The target is a transmembrane protein from Methylomonas.

Target sequence: MPAKQSFRIRKPGLPGPAKGPRRGWLLGWLLSGIVCATEQHQFSEHELKAAFLYNFAYFASWPDDDIHANFNICSYSASPVTPVLARLVDGERLHNRPFRLIVDPGSDRLSECQILFIPLQQERITAAALEQIKPYPVLTVSDIPDFEQRGGMIRLASEGRRIVPVIQMRNVSNGNLRISSKLLRSSHLVE

Starting binder sequence: MNVFEEIFSDFFKEKNYKNFWDYFDEEAQDKIFEAYNKKTEEEKEEFFKEFKEFLKKMREYILKQ

Every complex described here is a computed model, and every binding outcome is predicted from those models rather than measured.

Q: The starting binder is the first reference, the design to beat. Its Asp25 grazes target Arg162, while its Gln29 rests against target Leu48 and Arg161 and hydrogen-bonds to the latter's backbone. Does D25N+Q29L hurt predicted binding?

A: No, it helps, and this variant becomes the reference. Binder Leu29 gives up the hydrogen bond but lies against target Leu48, Arg161 and now Arg162, while binder Asn25 stays marginal. Leucine plausibly suits a patch made of another leucine and the hydrocarbon stems of arginines, though neither replacement is tested alone.

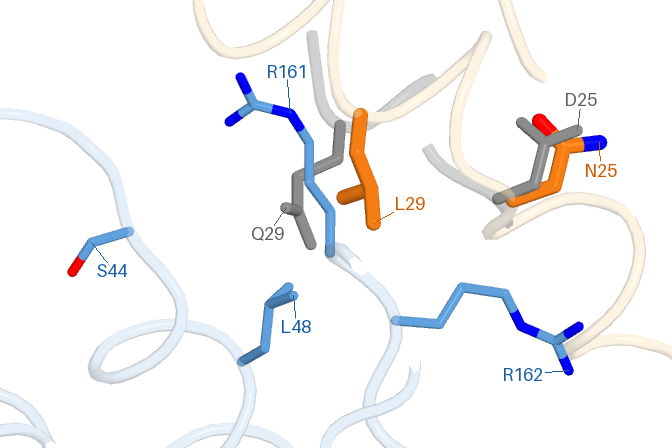
Q29L+D25N near target Ser44, Leu48, Arg161 and Arg162, with old side chains gray, new ones orange and target residues blue. Here and below, any dashes link polar atoms that lie close in one sampled model; the text goes by what most predictions agree on, which may be fewer bonds.

Q: In the binder's third helix, Lys44 brushes target His41, and Phe48 nestles against target Val84, Arg87 and Leu88. Is K44T+F48W predicted to improve on the reference?

A: No, it is a step backward. Binder Thr44 makes no lasting contact, and Trp48 keeps the old partners and adds target Glu47. However, binder Lys52 loses its hydrogen bonds to the backbone of target Arg87 and Leu88, and binder Lys56 its salt bridge to target Glu92. The larger ring may displace the helix.

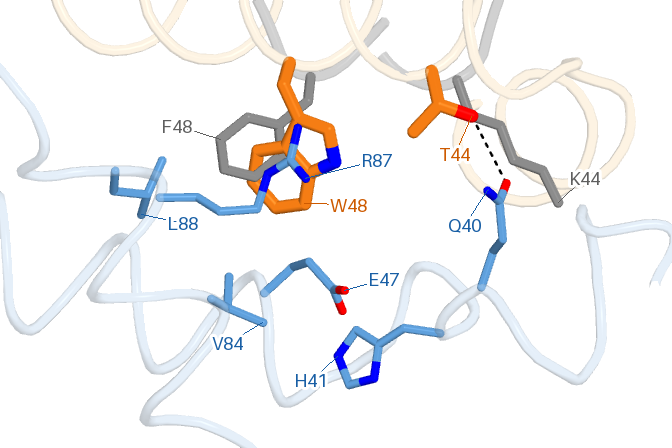
F48W+K44T beside target His41, Glu47, Val84, Arg87 and Leu88.

Q: Binder Asn19, in a loop, skims target Arg185 and Ser186, while binder Lys57, in the third helix, has no steady partner. Would N19D+K57E be a step backward?

A: No, the prediction is more like standing still, so the reference stays. Binder Asp19 forms a salt bridge with target Arg185 and meets Ser186, and binder Phe20 gains contact with target Phe52. The new charge pair may only repay the cost of shedding water.

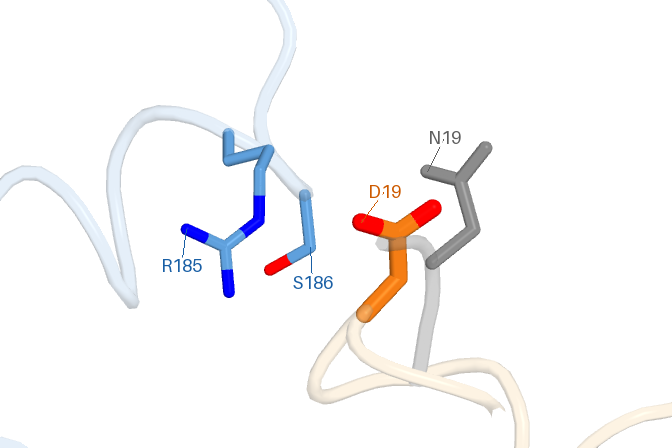
N19D beside target Arg185 and Ser186.

Q: Lys56, in the binder's third helix, pairs with target Glu92, and the binder's terminal Gln65 just reaches target Lys182. Does K56E+Q65D strengthen the binder's hold?

A: No, predicted binding gets weaker. Binder Glu56 has no stable contact, Asp65 remains peripheral, and Arg59 loses touch with target Phe59. The likeliest cause is that a salt bridge has given way to like charges, which repel.

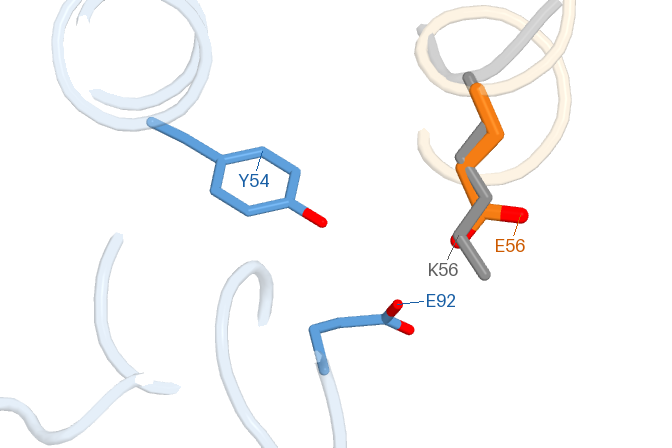
K56E near target Tyr54 and Glu92.

Q: Trp21, in the binder's loop, leans on target Phe52 and Ser186 and hydrogen-bonds to that serine. Binder Leu63, in the third helix, touches target Phe59 and bonds through its backbone to target Lys182. Does W21S+L63F damage the interface?

A: No, it is predicted to benefit binding, and both replacements enter the reference. Binder Ser21 hydrogen-bonds with both the backbone and side chain of target Ser186. Binder Phe63 lacks the old bond but spans target Tyr58 and Phe59. Binder Phe20 gains target Phe52 and a backbone-to-backbone bond with target Lys182. A small serine may let the loop settle closer, and phenylalanine may suit the aromatic patch, but the credit cannot be divided.

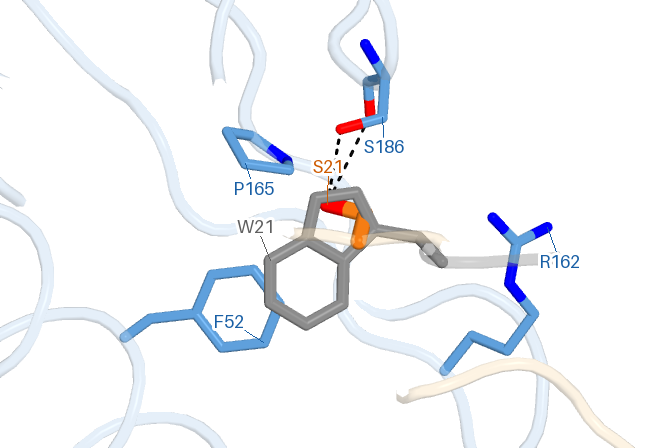
W21S among target Phe52, Arg162, Pro165 and Ser186.

Q: Met58, in the binder's third helix, makes only glancing contact with target Asn55. What's the verdict on M58F?

A: Unfavourable, with much weaker predicted binding. Binder Phe58 finds no steady partner, binder Phe20 loses target Asn55 and Phe59, and binder Asn19 slips off target Arg185. A rigid ring probably fits poorly where flexible methionine sat, disturbing the loop.

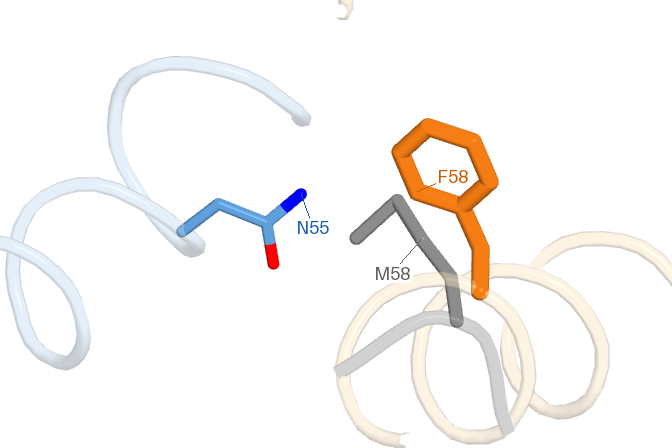
M58F beside target Asn55.

Q: Binder Phe48 covers target Val84, Arg87 and Leu88, and Leu55, on the same binder helix, rests on target Tyr54. Does F48A+L55I hurt binding?

A: Yes, it hurts predicted binding badly. Binder Ile55 reaches target Ala51 and Leu88 as well as Tyr54, but binder Ala48 holds nothing, and the loop loses hydrogen bonds to target Lys182 and Ser186. Uncovering a hydrophobic patch is a likely cause, although isoleucine, which favors helices less than leucine, may contribute.

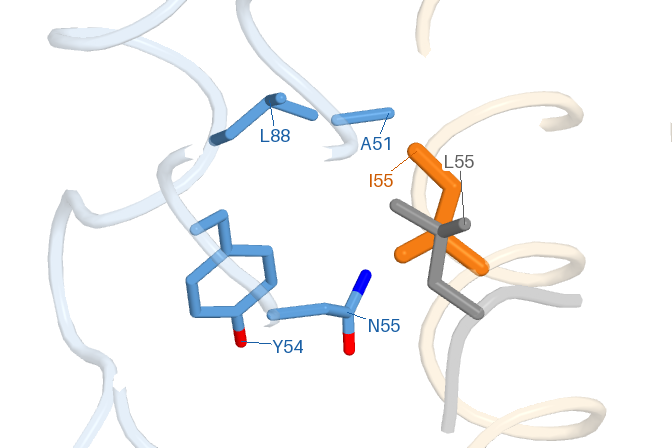
L55I among target Ala51, Tyr54, Asn55 and Leu88.

Q: Glu26, in the binder's second helix, lies along target Arg162, and Phe47, in its third, meets target Phe43. Is E26K+F47P predicted to be an improvement on the reference?

A: No, it is a large step backward. The binder cannot be placed reliably, so its new contacts are unknown. Proline removes an aromatic ring and tends to break helices, while lysine brings positive charge toward target arginines. Either could be responsible.

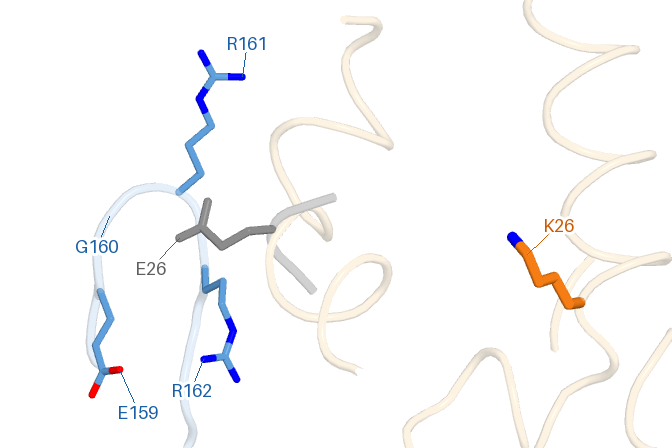
E26K, overlaid on the reference's pose, near target Glu159, Gly160, Arg161 and Arg162.

Q: Binder Glu26 adjoins target Arg162. Binder Arg59, in the third helix, hydrogen-bonds to target Tyr54 and Asn55 and lies against Tyr54 and Tyr58. Would E26H+R59K be a step backward?

A: Yes, predicted binding worsens sharply, leaving no trustworthy arrangement to inspect. Lysine keeps the charge but lacks arginine's flat, hydrogen-bond-rich tip, which may matter beside tyrosines. Yet both trials that remove binder Glu26 fare badly, so losing that acid could matter too.

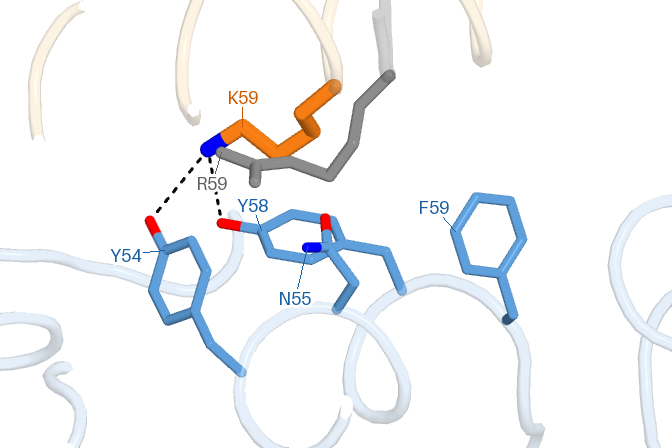
R59K among target Tyr54, Asn55, Tyr58 and Phe59.

Q: Phe8, in the binder's first helix, has no sustained contact with the target. Does F8L strengthen the binder's hold?

A: Yes, it strengthens predicted binding and joins the reference. Binder Leu8 also stays off the target. Elsewhere, binder Asn19 trades simple contact with target Arg185 for a hydrogen bond, binder Ser21 gains target Phe52, and binder Phe63 gains target Lys182. Altered packing within the binder may be responsible, but no direct contact explains the gain.

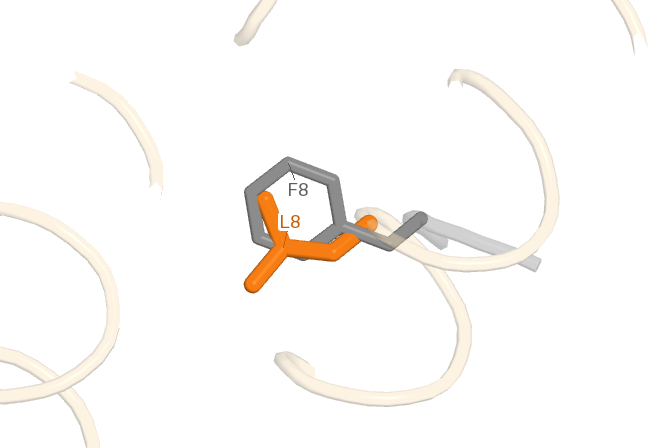
F8L, with no target residue near enough to draw.

Q: In the third helix, binder Lys52 hydrogen-bonds to the backbone of target Arg87, Leu88 and Asp90 and forms a salt bridge with Glu92. Binder Ile62 sits against target Phe59 and Lys182, its backbone bonding to that lysine. Does K52E+I62W damage the interface?

A: Yes, binding is expected to suffer greatly, and no dependable complex emerges. Glutamate cannot donate lysine's hydrogen bonds and would face the acidic target Glu92. Tryptophan may also be too bulky for its site.

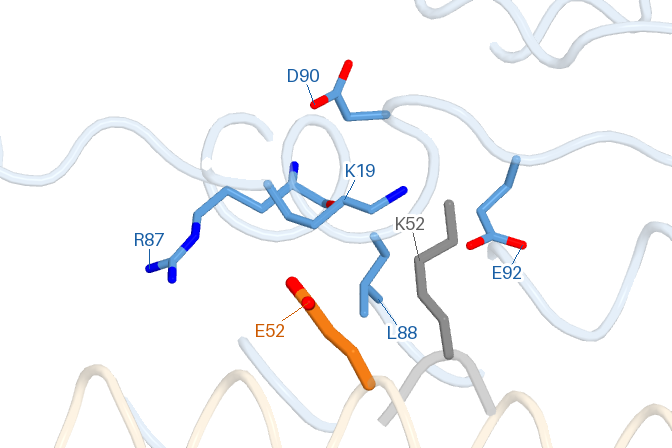
K52E near target Arg87, Leu88, Asp90 and Glu92.

Q: Phe20, in the binder's loop, contacts target Phe52, Asn55, Phe59 and Leu183 and bonds backbone to backbone with target Lys182. What's the verdict on F20L?

A: Neutral. Predicted binding is about the same, and the reference keeps phenylalanine. Binder Leu20 retains the backbone bond and most partners, exchanging target Leu183 for Phe56. This pocket apparently accepts a sizeable hydrophobic side chain without a ring.

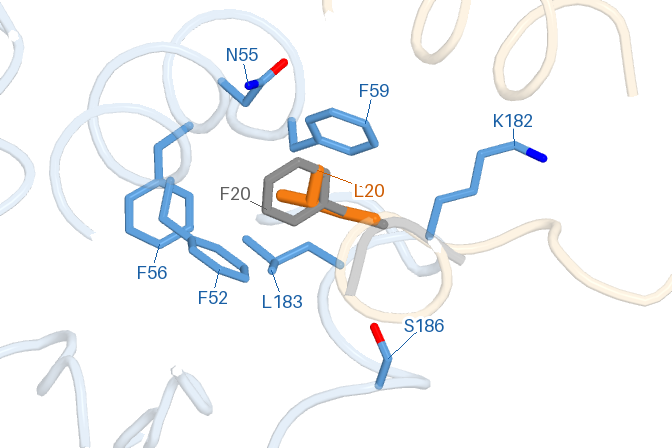
F20L among target Phe52, Asn55, Phe56, Phe59, Lys182 and Leu183.

Q: Binder Phe20 and Ile62 both touch target Phe59 and bond through their backbones to target Lys182. Does F20L+I62E hurt binding?

A: Yes, it hurts predicted binding severely. Binder Glu62 hardly reaches either partner, binder Leu20 contacts only target Ala51, Phe52 and Asn55, and the loop loses hydrogen bonds to target Arg185 and Ser186. Since F20L alone is neutral, I62E is implicated, at least in this pairing. The site seems to need nonpolar packing despite the nearby lysine.

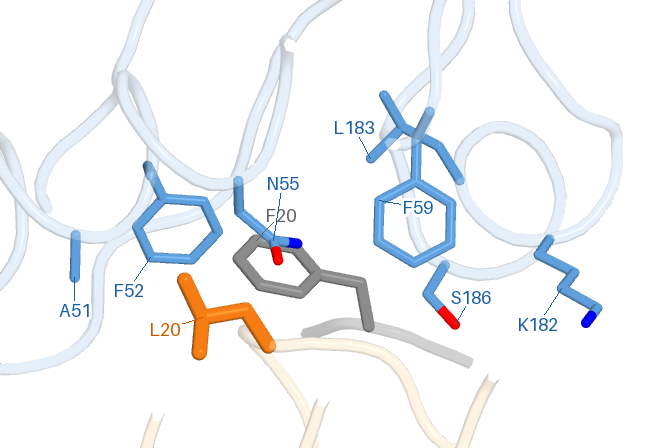
F20L near target Ala51, Phe52, Asn55, Phe59 and Lys182.

Q: Binder Phe20 fills the pocket between target Phe52, Asn55, Phe59 and Leu183, and binder Met58 grazes the same asparagine. Is F20L+M58F predicted to improve on the reference?

A: No, it is a long step backward. Binder Phe58 again lacks a stable contact, binder Leu20 keeps only target Phe52 and Asn55, and binder Ser21 loses hydrogen bonds to target Ser186. This resembles M58F alone, suggesting a similar disturbance that the smaller leucine does not relieve.

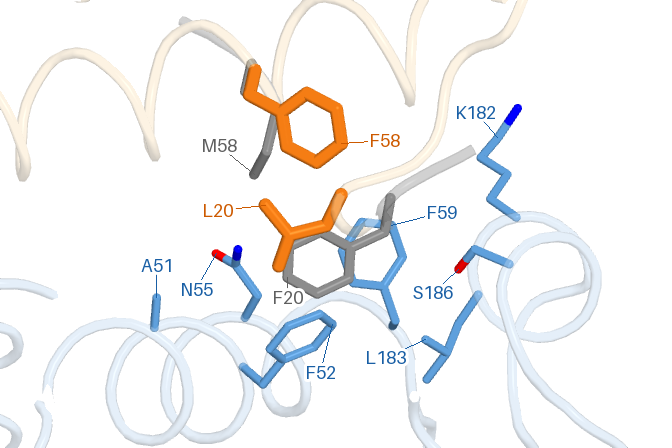
F20L+M58F near target Phe52, Asn55, Phe59, Leu183 and Ser186.

Q: Binder Asn19 hydrogen-bonds to target Arg185, while its neighbor Phe20 occupies the pocket by target Phe52 and Phe59. Would N19G+F20L be a step backward?

A: Yes, predicted binding worsens greatly, and the binder's placement becomes uncertain. F20L alone is tolerated, as is aspartate at binder position 19 in an earlier trial, so suspicion falls on glycine. It removes the side chain and may loosen the loop, perhaps especially beside leucine.

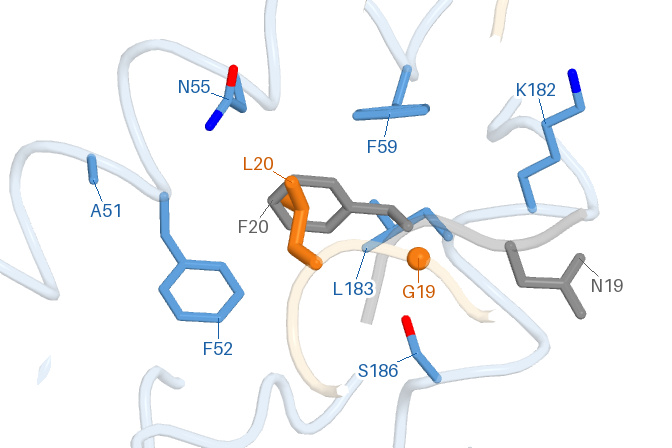
F20L+N19G near target Phe52, Asn55, Phe59, Lys182 and Ser186.

Q: Tyr36, in the binder's second helix, lies across target His41, Gln42 and Phe43, and binder Met58 lightly touches target Asn55. Does Y36S+M58F strengthen the binder's hold?

A: No, predicted binding gets weaker. Binder Ser36 keeps only target Phe43, adding a hydrogen bond to its backbone, and binder Phe58 still has no steady partner. Binder Phe51 and Leu55 lose target Ala51 and Tyr54, respectively. M58F could account for the decline, so the serine's own effect is unresolved.

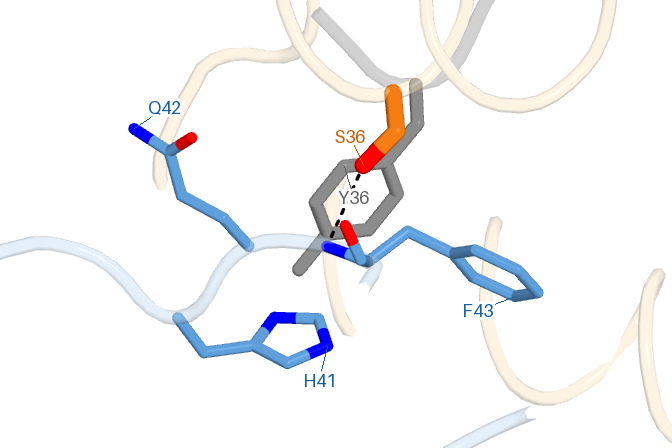
Y36S beside target His41, Gln42 and Phe43.

The best design overall carries F8L+W21S+D25N+Q29L+L63F and is predicted to bind far better than the starting binder, with a confidently modelled interface.

Final binder sequence: MNVFEEILSDFFKEKNYKNFSDYFNEEALDKIFEAYNKKTEEEKEEFFKEFKEFLKKMREYIFKQ

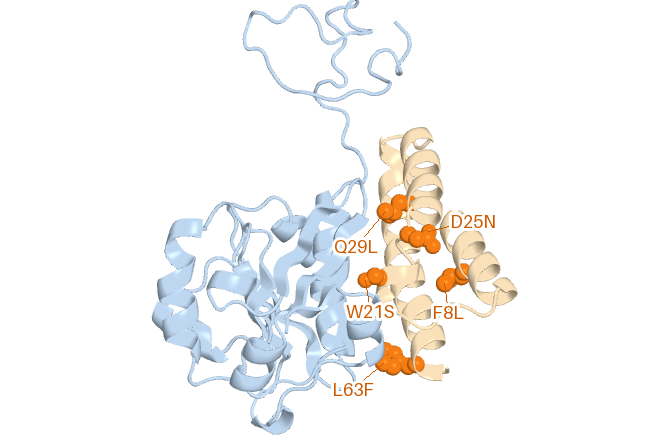
The whole final complex, with the target pale blue, the binder pale orange and side chains that differ from the start as orange spheres.

The predictions favor a binder that covers the target's helices with hydrophobic side chains. Binder Phe48, Phe51 and Leu55 cover the surface around target Ala51, Tyr54, Val84 and Leu88. Binder Ile62 and Phe63 meet target Phe59, and binder position 20 fills the adjoining pocket with phenylalanine or, if nothing else changes, leucine. Binder Phe24 and Leu29 cover target Leu48, while binder Phe33, Tyr36 and Phe47 gather around target Phe43.

Around this core, the favored design matches the target's polar groups. Binder Lys52 and Lys56 face target Glu92, binder Glu26 and Asp30 face target Arg161, and binder Arg59 bonds to target Asn55 beside the tyrosines. In the binder's loop, a polar residue at 19 and a small hydrogen-bonding one at 21 engage target Arg185 and Ser186. Away from the interface, leucine is preferred to phenylalanine at binder position 8.

The predictions argue most directly against phenylalanine at binder position 58. From paired replacements, where blame is less certain, they also discourage acids at binder positions 52, 56 and 62, tryptophan at 48 or 62, alanine at 48, proline at 47, glycine at 19, and giving up Glu26 or Arg59.